The target was an alpha-mannosidase from Burkholderiales, possibly a single domain of the enzyme.

Target sequence: MGLPGSLNRGIQAARGKYIVRVDSDDYVNANFVNILHFFLDQNPQHDAVACDYLLVDDDERVLQRANCSADPIACGIMFKREQLLAVGGYDETFLRHEEREFRVRFEMRFRIGRLELPLYRYRRHDHNMTNDVGAMSHHRERLTAKHGLDAATRAFDTTTPLPLMPQPMPAYGLQGLLRTA

Starting minibinder sequence: SIEDWFKEETGSPDGVIVAAEQRQVTDDLENIKLEITAIVLEPDGELRRYRAVLDLNEWVRVN

Here is the predicted structure of the unmutated complex.
Amino acid sequence: MGLPGSLNRGIQAARGKYIVRVDSDDYVNANFVNILHFFLDQNPQHDAVACDYLLVDDDERVLQRANCSADPIACGIMFKREQLLAVGGYDETFLRHEEREFRVRFEMRFRIGRLELPLYRYRRHDHNMTNDVGAMSHHRERLTAKHGLDAATRAFDTTTPLPLMPQPMPAYGLQGLLRTA
Amino acid sequence: SIEDWFKEETGSPDGVIVAAEQRQVTDDLENIKLEITAIVLEPDGELRRYRAVLDLNEWVRVN
């Protein structure tokens, strides 16, 4: 079972009104869940909320603050459960770019708010810089075929081989999956 | 919860938050603070505006 399959199993198991995606071994602010929860409660026009993040190296040194709308990542996002289910979760055939494919479908119907507060520490993984370039290109072609070039090339293109900064691959165990608020 | 913290911090434990805004009040990457400004309906029927600041300096590892 690939990453999108594991995510979907977590979504089906979740029971609260909100589901948050975080990656194992990343750091979040101690108030991360509580603040995102409060944001969605106070801003019902939004169907999800993504927070800004701090880009960190393997030693947890902060490299920069990132705007989550300009440079989206797959994690640090809390969704209304009903809306996540309404789009059908992740496409399990996308073993790469699953987050981009999902986001295209979600944003066609639903609104993701930006919380301009860096509550998530997004770790750069040097170990993964060079592997699976062929798989990345293959699934990018599939993404383009499914949703069109414009959707596949929006601001955060994870199919670029050897980016200046590695695109992290979420580490998923069951503990790294979604939790309800 | 953030709501419970806010009500205790502002001395409004029995109030109901009816509107709130959240924003970061510092640009320091190492000293992040959240300002919450909220309108609270008090038990006496009055609407009162409160402001509180929460320090966001503690980080936890996702398991």
């Amino acid at each position: 079972m690939g990453l999108p399959g594991s995510l979907n199993r977590g979504i089906q198991a979740a029971r609260g009104k909100y589901i948050v995606r975080v990656d194992s071994d990343d750091y979040v602010n101690a108030n991360f869940v509580n603040i995102l929860h409060f944001f969605l409660d106070q801003n019902p026009q939004h169907d999800a909320v993504a927070c800004d993040y701090l880009l960190v190296d393997d030693d947890e040194r902060v490299l920069q603050r990132a705007n989550c709308s300009a440079d989206p990542i797959a994690c640090g996002i809390m969704f209304k459960r009903e809306q996540l289910l309404a789009v059908g979760g992740y496409d399990e055939t996308f073993l790469r770019h699953e987050e981009r494919e999902f986001r295209v479908r979600f944003e066609m119907r639903f609104r993701i708010g930006r919380l301009e507060l860096p509550l998530y520490r997004y770790r750069r993984h040097d170990h993964n810089m060079t592997n699976d370039v062929g798989a990345m290109s293959h699934h990018r072609e599939r993404l383009t075929a499914k949703h069109g070039l414009d959707a596949a090339t929006r601001a955060f293109d994870t199919t670029t081989p050897l980016p200046l900064m590695p695109q992290p691959m979420p580490a998923y165990g069951l503990q790294g999956l979604l939790r309800t608020a | 919860s953030i709501e419970d913290w806010f009500k205790e911090e502002t001395g409004s434990p029995d109030g109901v938050i009816v509107a709130a805004e959240q924003r970061q009040v510092t640009d320091d990457l190492e000293n992040i603070k959240l300002e919450i400004t909220a309108i609270v309906l008090e038990p006496d029927g009055e609407l009162r505006r409160y402001r509180a600041v929460l320090d966001l300096n503690e980080w936890v590892r996702v398991n």

All structures and binding outcomes here were predicted by computer, and none was measured.

The first round changed the binder's Thr26 to Ser, and the takeaway was that predicted binding improved. This loop residue had no steady contact with the target before or after it lost its methyl group, so the contacts did not explain the gain. Ser26 was carried into the working design.

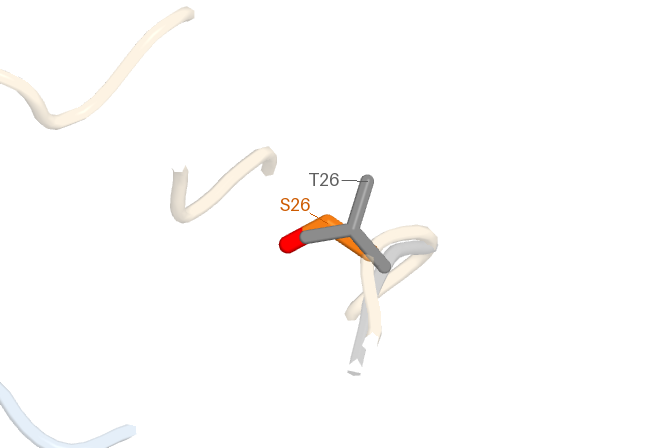
Thr26 to Ser, with the old side chain in gray and the new in orange; target residues, blue in the close-ups, are too distant to appear here. Dashes in these pictures mark polar contacts in a single prediction; the text goes by what most predictions agree on, which may be fewer bonds.

Round two changed Leu56 to Ala, and there was reason to expect weaker binding. From a binder loop, leucine had rested against the target's Asn29, Asn31, Ile35 and Leu117. Alanine kept the hydrogen bond from its backbone to Asn29 but gave up that packing, and the binder's Glu58 lost its own backbone bond to Asn29. A methyl group was probably too small to seat the loop. Leu56 stayed.

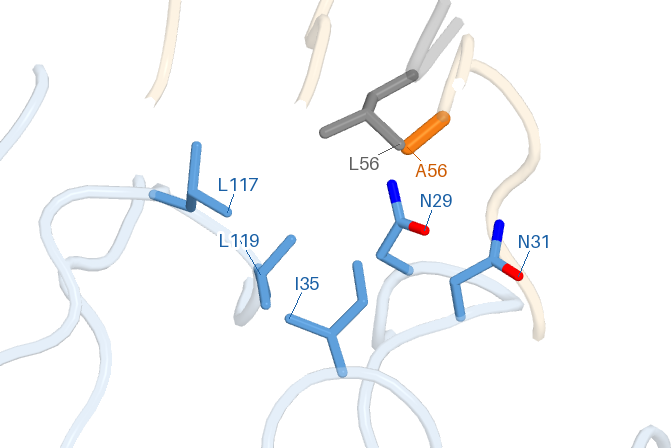
Leu56 to Ala, beside target Asn29, Asn31, Ile35 and Leu117.

With Leu56 to Phe engineered in for round three, the target was predicted to find the binder a far looser partner. No reliable bound structure emerged, so the new contacts could not be read. A rigid aromatic ring may have fitted poorly in the space leucine occupied, and the mutation was dropped.

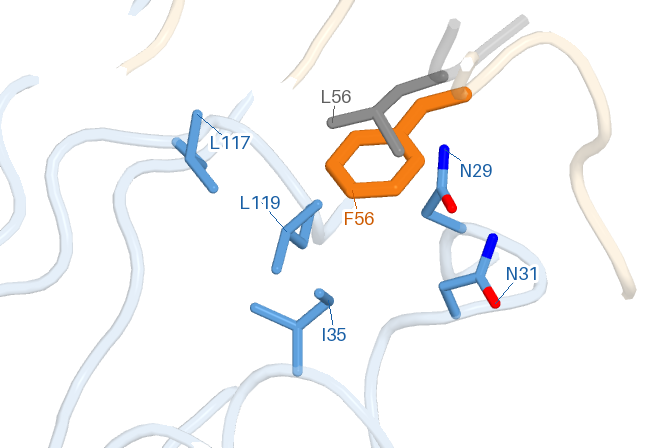
Leu56 to Phe, with target Asn29, Asn31, Ile35 and Leu117.

In round four, the binder with Trp59 to Pro was predicted to fall far short of the working design. On the binder's fourth strand, tryptophan had spread across the target's Tyr27, Val28, Asn29, Leu54, Leu119, Tyr120 and Arg121. The variant could not be placed on the target with confidence. Proline removes the broad indole ring and also constrains the backbone, which could have disturbed the neighbouring Val60's pairing with target Val28. Either might have been responsible, and Trp59 was retained.

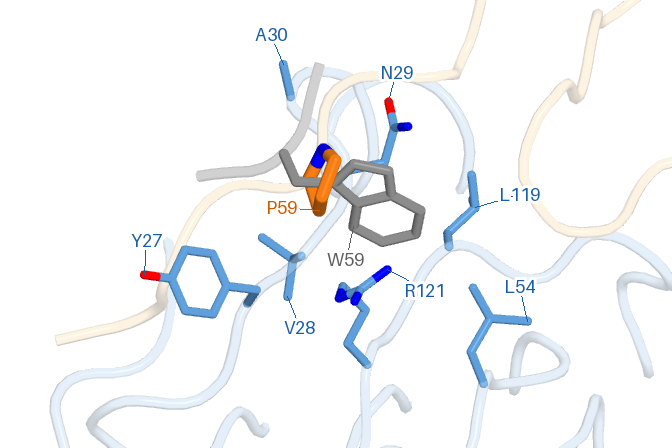
Trp59 to Pro, overlaid on the earlier pose near target Tyr27, Val28, Leu119 and Arg121.

For Ala20 to His, in round five, the computed result was a large deterioration in binding. Both residues, on the binder's first strand, touched Phe38 and Gln42 of a target helix. With histidine, however, the binder's Ile36 lost Phe38, while its Leu29 gained target Leu54. The larger, more polar ring plausibly disrupted a close fit against the helix, and alanine was kept.

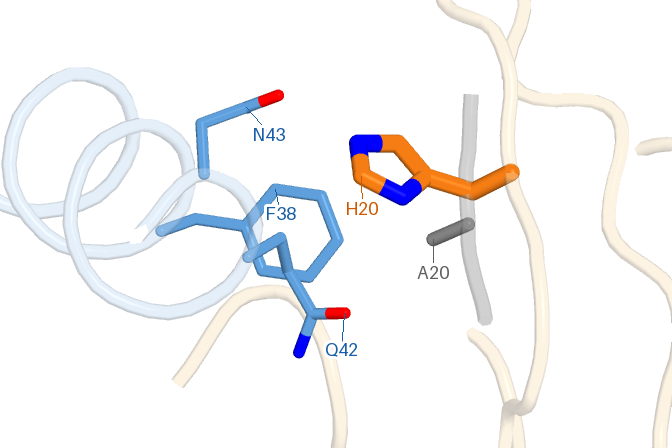
Ala20 to His, facing target Phe38, Gln42 and Asn43.

Round six tested Leu56 to Ile, which was expected to weaken binding. Isoleucine still met the target's Asn31, Ile35 and Leu117 and kept its backbone bond to Asn29, but no longer packed against that residue. As with alanine, the binder's Glu58 lost its bond to Asn29, and a new contact between binder Glu30 and target Val62 did not compensate. With smaller, larger and differently branched replacements all faring worse, the site appeared to select for leucine's shape, and leucine remained.

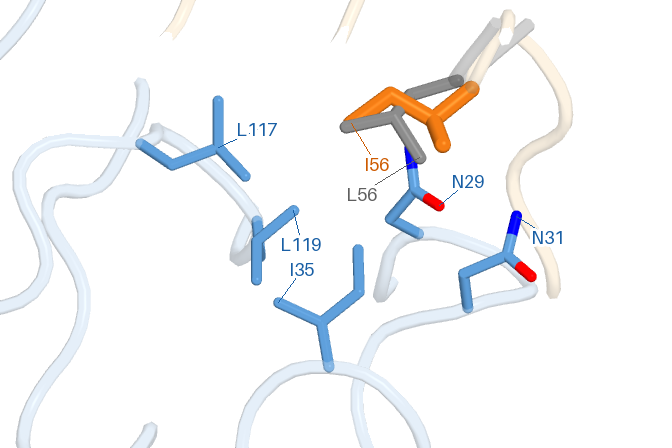
Leu56 to Ile, among target Asn29, Asn31, Ile35 and Leu117.

Introducing Gln22 to Leu in round seven gave the target a tighter predicted partner. On the first strand, glutamine had leaned on the target's Phe38. Leucine preserved that contact and also reached target Leu115. Replacing a polar amide with hydrocarbon probably suited these nonpolar neighbours, since leucine can be buried without sacrificing hydrogen bonds to water. Leu22 joined Ser26 in the working design.

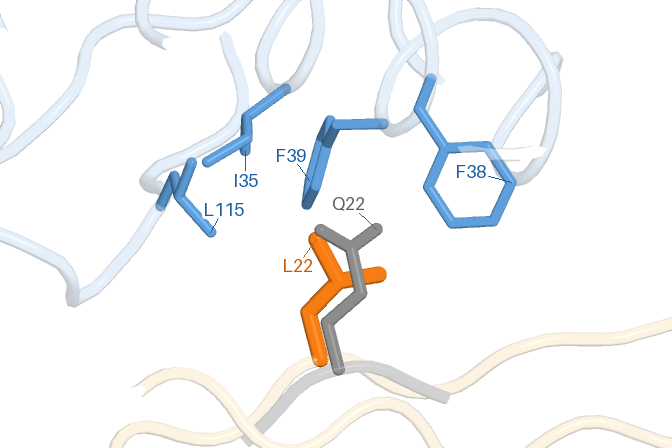
Gln22 to Leu, near target Ile35, Phe38, Phe39 and Leu115.

The binder of round eight, with Gln24 to Thr, underperformed the working design by a wide margin in the prediction. Glutamine, further along the first strand, had hydrogen-bonded to the target's Arg65 and touched Leu117. Threonine kept Leu117 but bonded to the backbone of target Glu116 instead. Elsewhere, binder Ile32 settled against Pro118, while Glu3 lost Phe38 and Leu22 lost Leu115. The shorter side chain apparently could not reach Arg65, and its substitute bond may have come with a less favourable seating. Gln24 was kept.

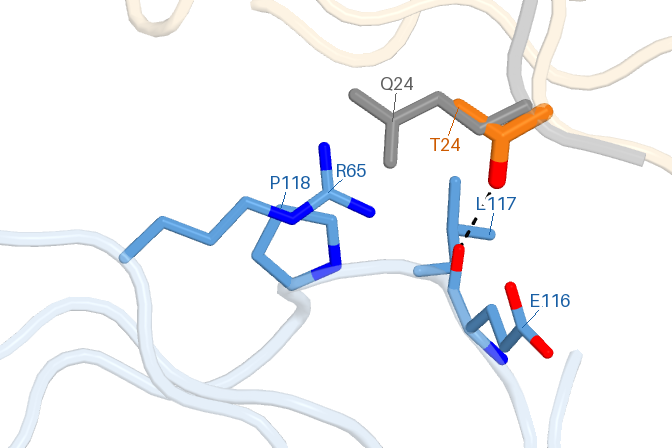
Gln24 to Thr, with target Arg65, Glu116, Leu117 and Pro118.

Round nine changed Ile36 to Thr, and predicted binding deteriorated sharply. Both side chains reached the target's Phe38 from the binder's second strand, so the contacts alone did not account for the loss. Threonine is smaller and carries a hydroxyl, which probably made it a poorer cover for an aromatic ring and may have loosened the binder's own packing. The mutation was discarded.

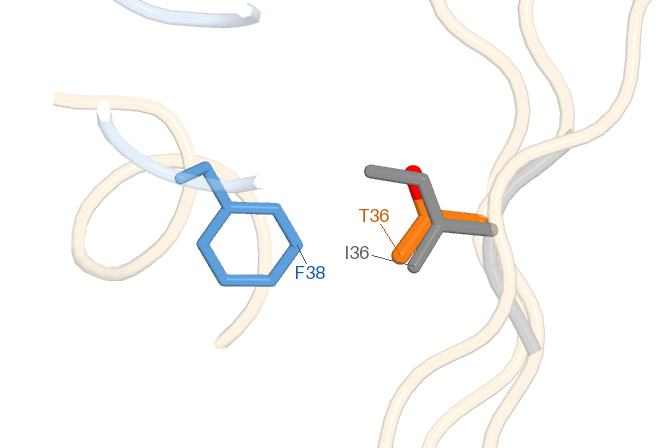
Ile36 to Thr, against target Phe38.

In round ten, Val62 to Leu in the binder was expected to make binding neither appreciably stronger nor weaker. Near the end of the fourth strand, valine had touched the target's Val22, Asp23, Ser24, Asp26 and Val28, and paired through its backbone with Asp25 and Asp26. Leucine retained only the nonpolar contacts with Val22 and Val28. The binder's Val60 also lost its packing on Val28, and its Arg61 came near the like charge of target Arg123. Why these losses cost so little was unclear. Valine remained.

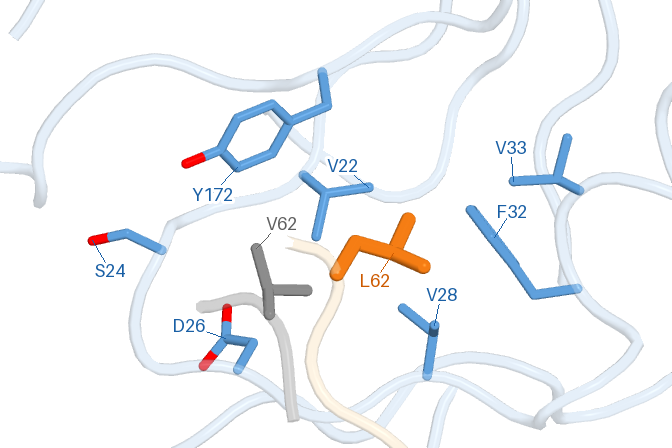
Val62 to Leu in the binder, near target Val22, Ser24, Asp26 and Val28.

With Glu3 to Ile, in round eleven, the target was predicted to find the binder a looser partner. Either residue lay against the target's Phe38 from the binder's helix, so no change in contacts explained the result. Glutamate can offer its methylene groups to a ring while leaving its charge in water, and it favours a helix's first turn more than isoleucine does. Those advantages may have mattered, and Glu3 stayed.

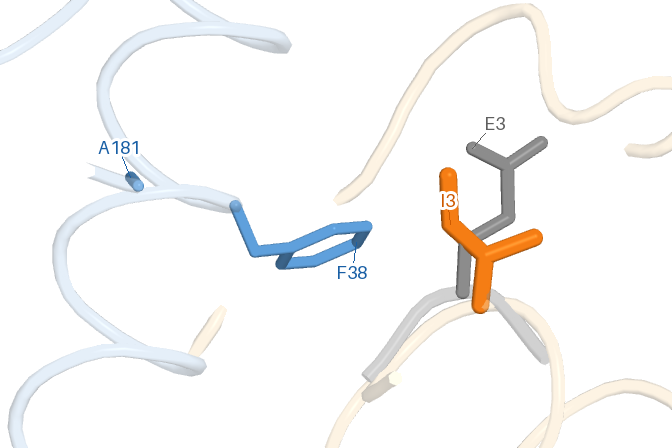
Glu3 to Ile, with target Phe38 and Ala181.

In round twelve, the binder with Leu29 to Met roughly matched the working design in predicted binding. Leucine had extended from a loop to the target's Val62 and Arg65, and methionine added Leu54 and Gln64. The wider reach brought no clear benefit, perhaps because a more flexible side chain costs more to hold still. Leucine was retained.

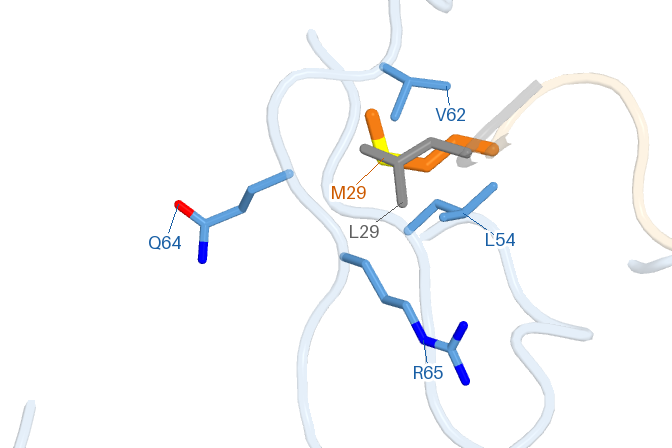
Leu29 to Met, beside target Leu54, Val62, Gln64 and Arg65.

The takeaway for Glu30 to Gln, in round thirteen, was that predicted binding held about steady. Both forms of this binder loop residue only grazed the target's Val62. The negative charge had no evident partner on the target, which probably explained why removing it mattered little. The mutation was not adopted.

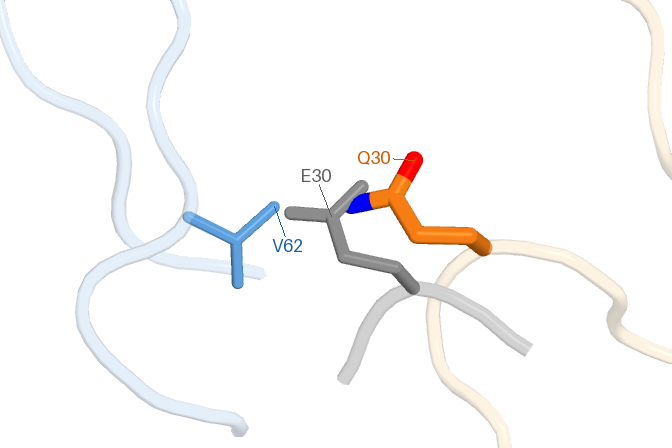
Glu30 to Gln, near target Val62.

Round fourteen changed Ile17 to Lys, and there was reason to expect much weaker binding. Isoleucine, on the first strand, had rested on the target's Phe38, whereas lysine left the ring and merely brushed Gln42. The binder's Ala20 also lost Phe38 and its Leu22 lost Leu115, although Ile32 closed on Pro118. A charged residue seemed to unsettle the whole nonpolar cluster, and Ile17 was kept.

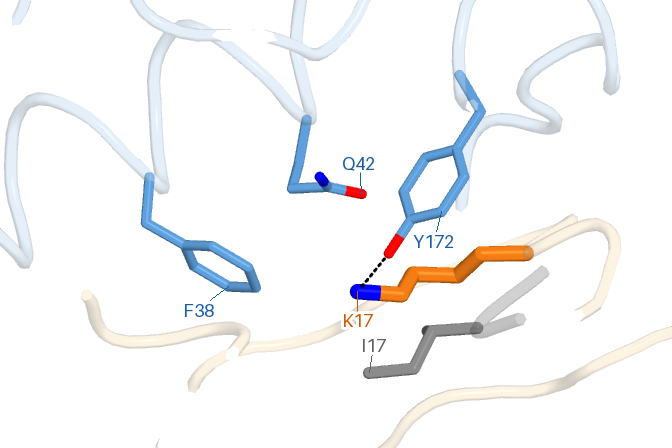
Ile17 to Lys, with target Phe38, Gln42 and Tyr172.

Building in Glu30 to Asp in round fifteen left the binder an essentially unchanged partner in the prediction. The shorter side chain lost even the faint contact with target Val62. Together with the glutamine result, this suggested that neither charge nor length mattered much at this edge of the interface. Glu30 remained.

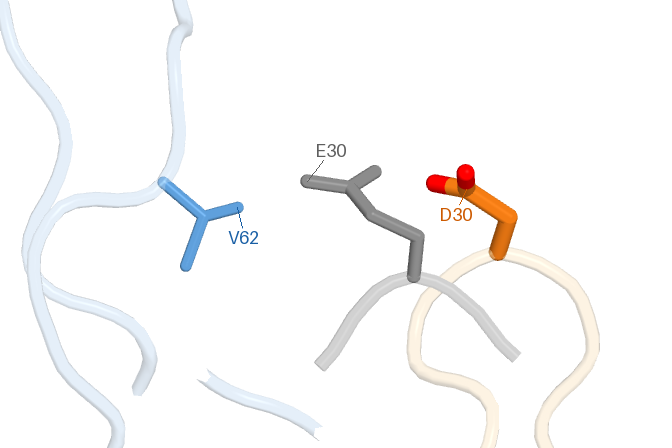
Glu30 to Asp, shown with target Val62.

In round sixteen, the binder with Ile32 to Tyr was predicted to underperform the working design. From its loop, isoleucine had only skimmed the target's Leu117 and Pro118. Tyrosine pressed against both and hydrogen-bonded to the Pro118 backbone, and the binder's Leu54 met target Asn31 more firmly. Yet Leu22 lost target Leu115, so accommodating the ring may have cost better packing elsewhere. Isoleucine stayed.

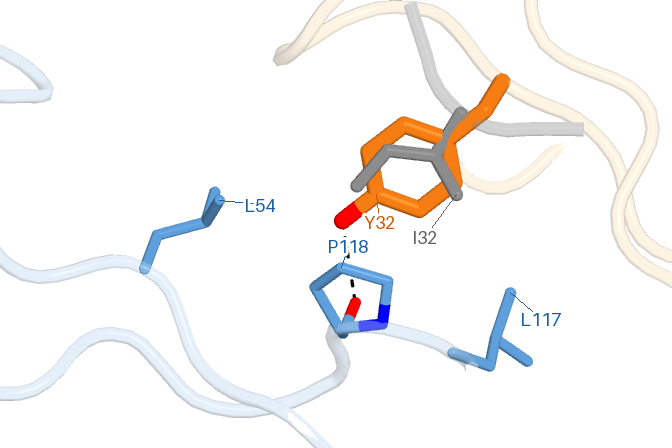
Ile32 to Tyr, beside target Leu54, Leu117 and Pro118.

Round seventeen changed the binder's Leu54 to Trp, and computed binding deteriorated greatly. On the third strand, leucine had made only glancing contact with the target's Asn31, while tryptophan lay against it. That added contact did not explain the loss, though the bulky ring may have strained the binder's fold or crowded a polar surface. The mutation was set aside.

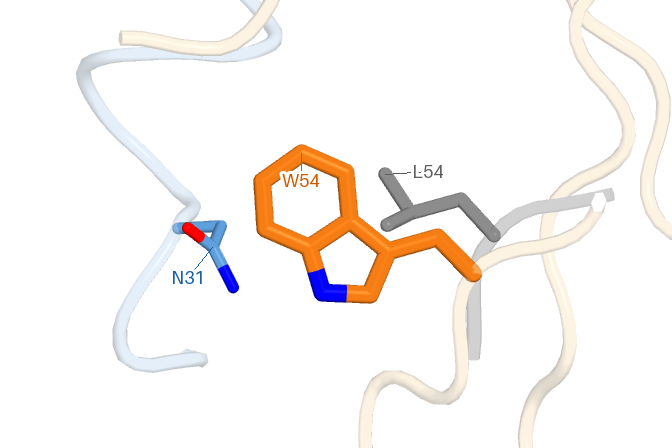
Leu54 to Trp in the binder, next to target Asn31.

The best design overall carried Thr26 to Ser and Gln22 to Leu. It was predicted to bind far better than the starting binder, with a confidently modelled interface.

Final sequence: SIEDWFKEETGSPDGVIVAAELRQVSDDLENIKLEITAIVLEPDGELRRYRAVLDLNEWVRVN

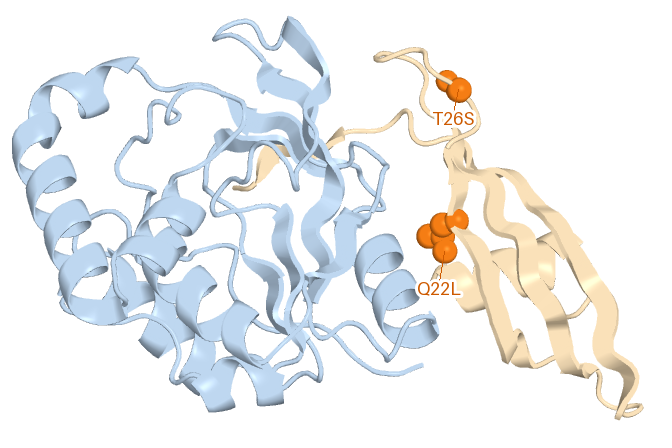
The final complex, with the target in pale blue, the binder in pale orange and the side chains of Leu22 and Ser26 as orange spheres.

The predictions favoured a close nonpolar fit around the target's Phe38, supplied by binder Ile17 and Ile36, a small residue at position 20, and Leu22 extending to target Leu115. Charge at 17, a hydroxyl at 36 and histidine at 20 were all strongly disfavoured. Added hydrophobicity was no general remedy, since glutamate did better than isoleucine at position 3. Position 24 favoured a polar side chain long enough to reach target Arg65, while serine was preferred to threonine at 26 without any steady contact.

Along the target's stretch from Asp25 to Asn31, the predictions favoured leucine at binder position 56 and the broad ring of Trp59, where proline was best avoided. The modelled interface also relied on backbone bonds from binder Glu58 and Val60 and a salt bridge from Arg61 to target Asp25, though none of those residues was mutated. Binder positions 29, 30 and 62 tolerated conservative changes. Large aromatic residues at 32, 54 and 56 were disfavoured, and at 32 and 54 this held even though they added contact with the target.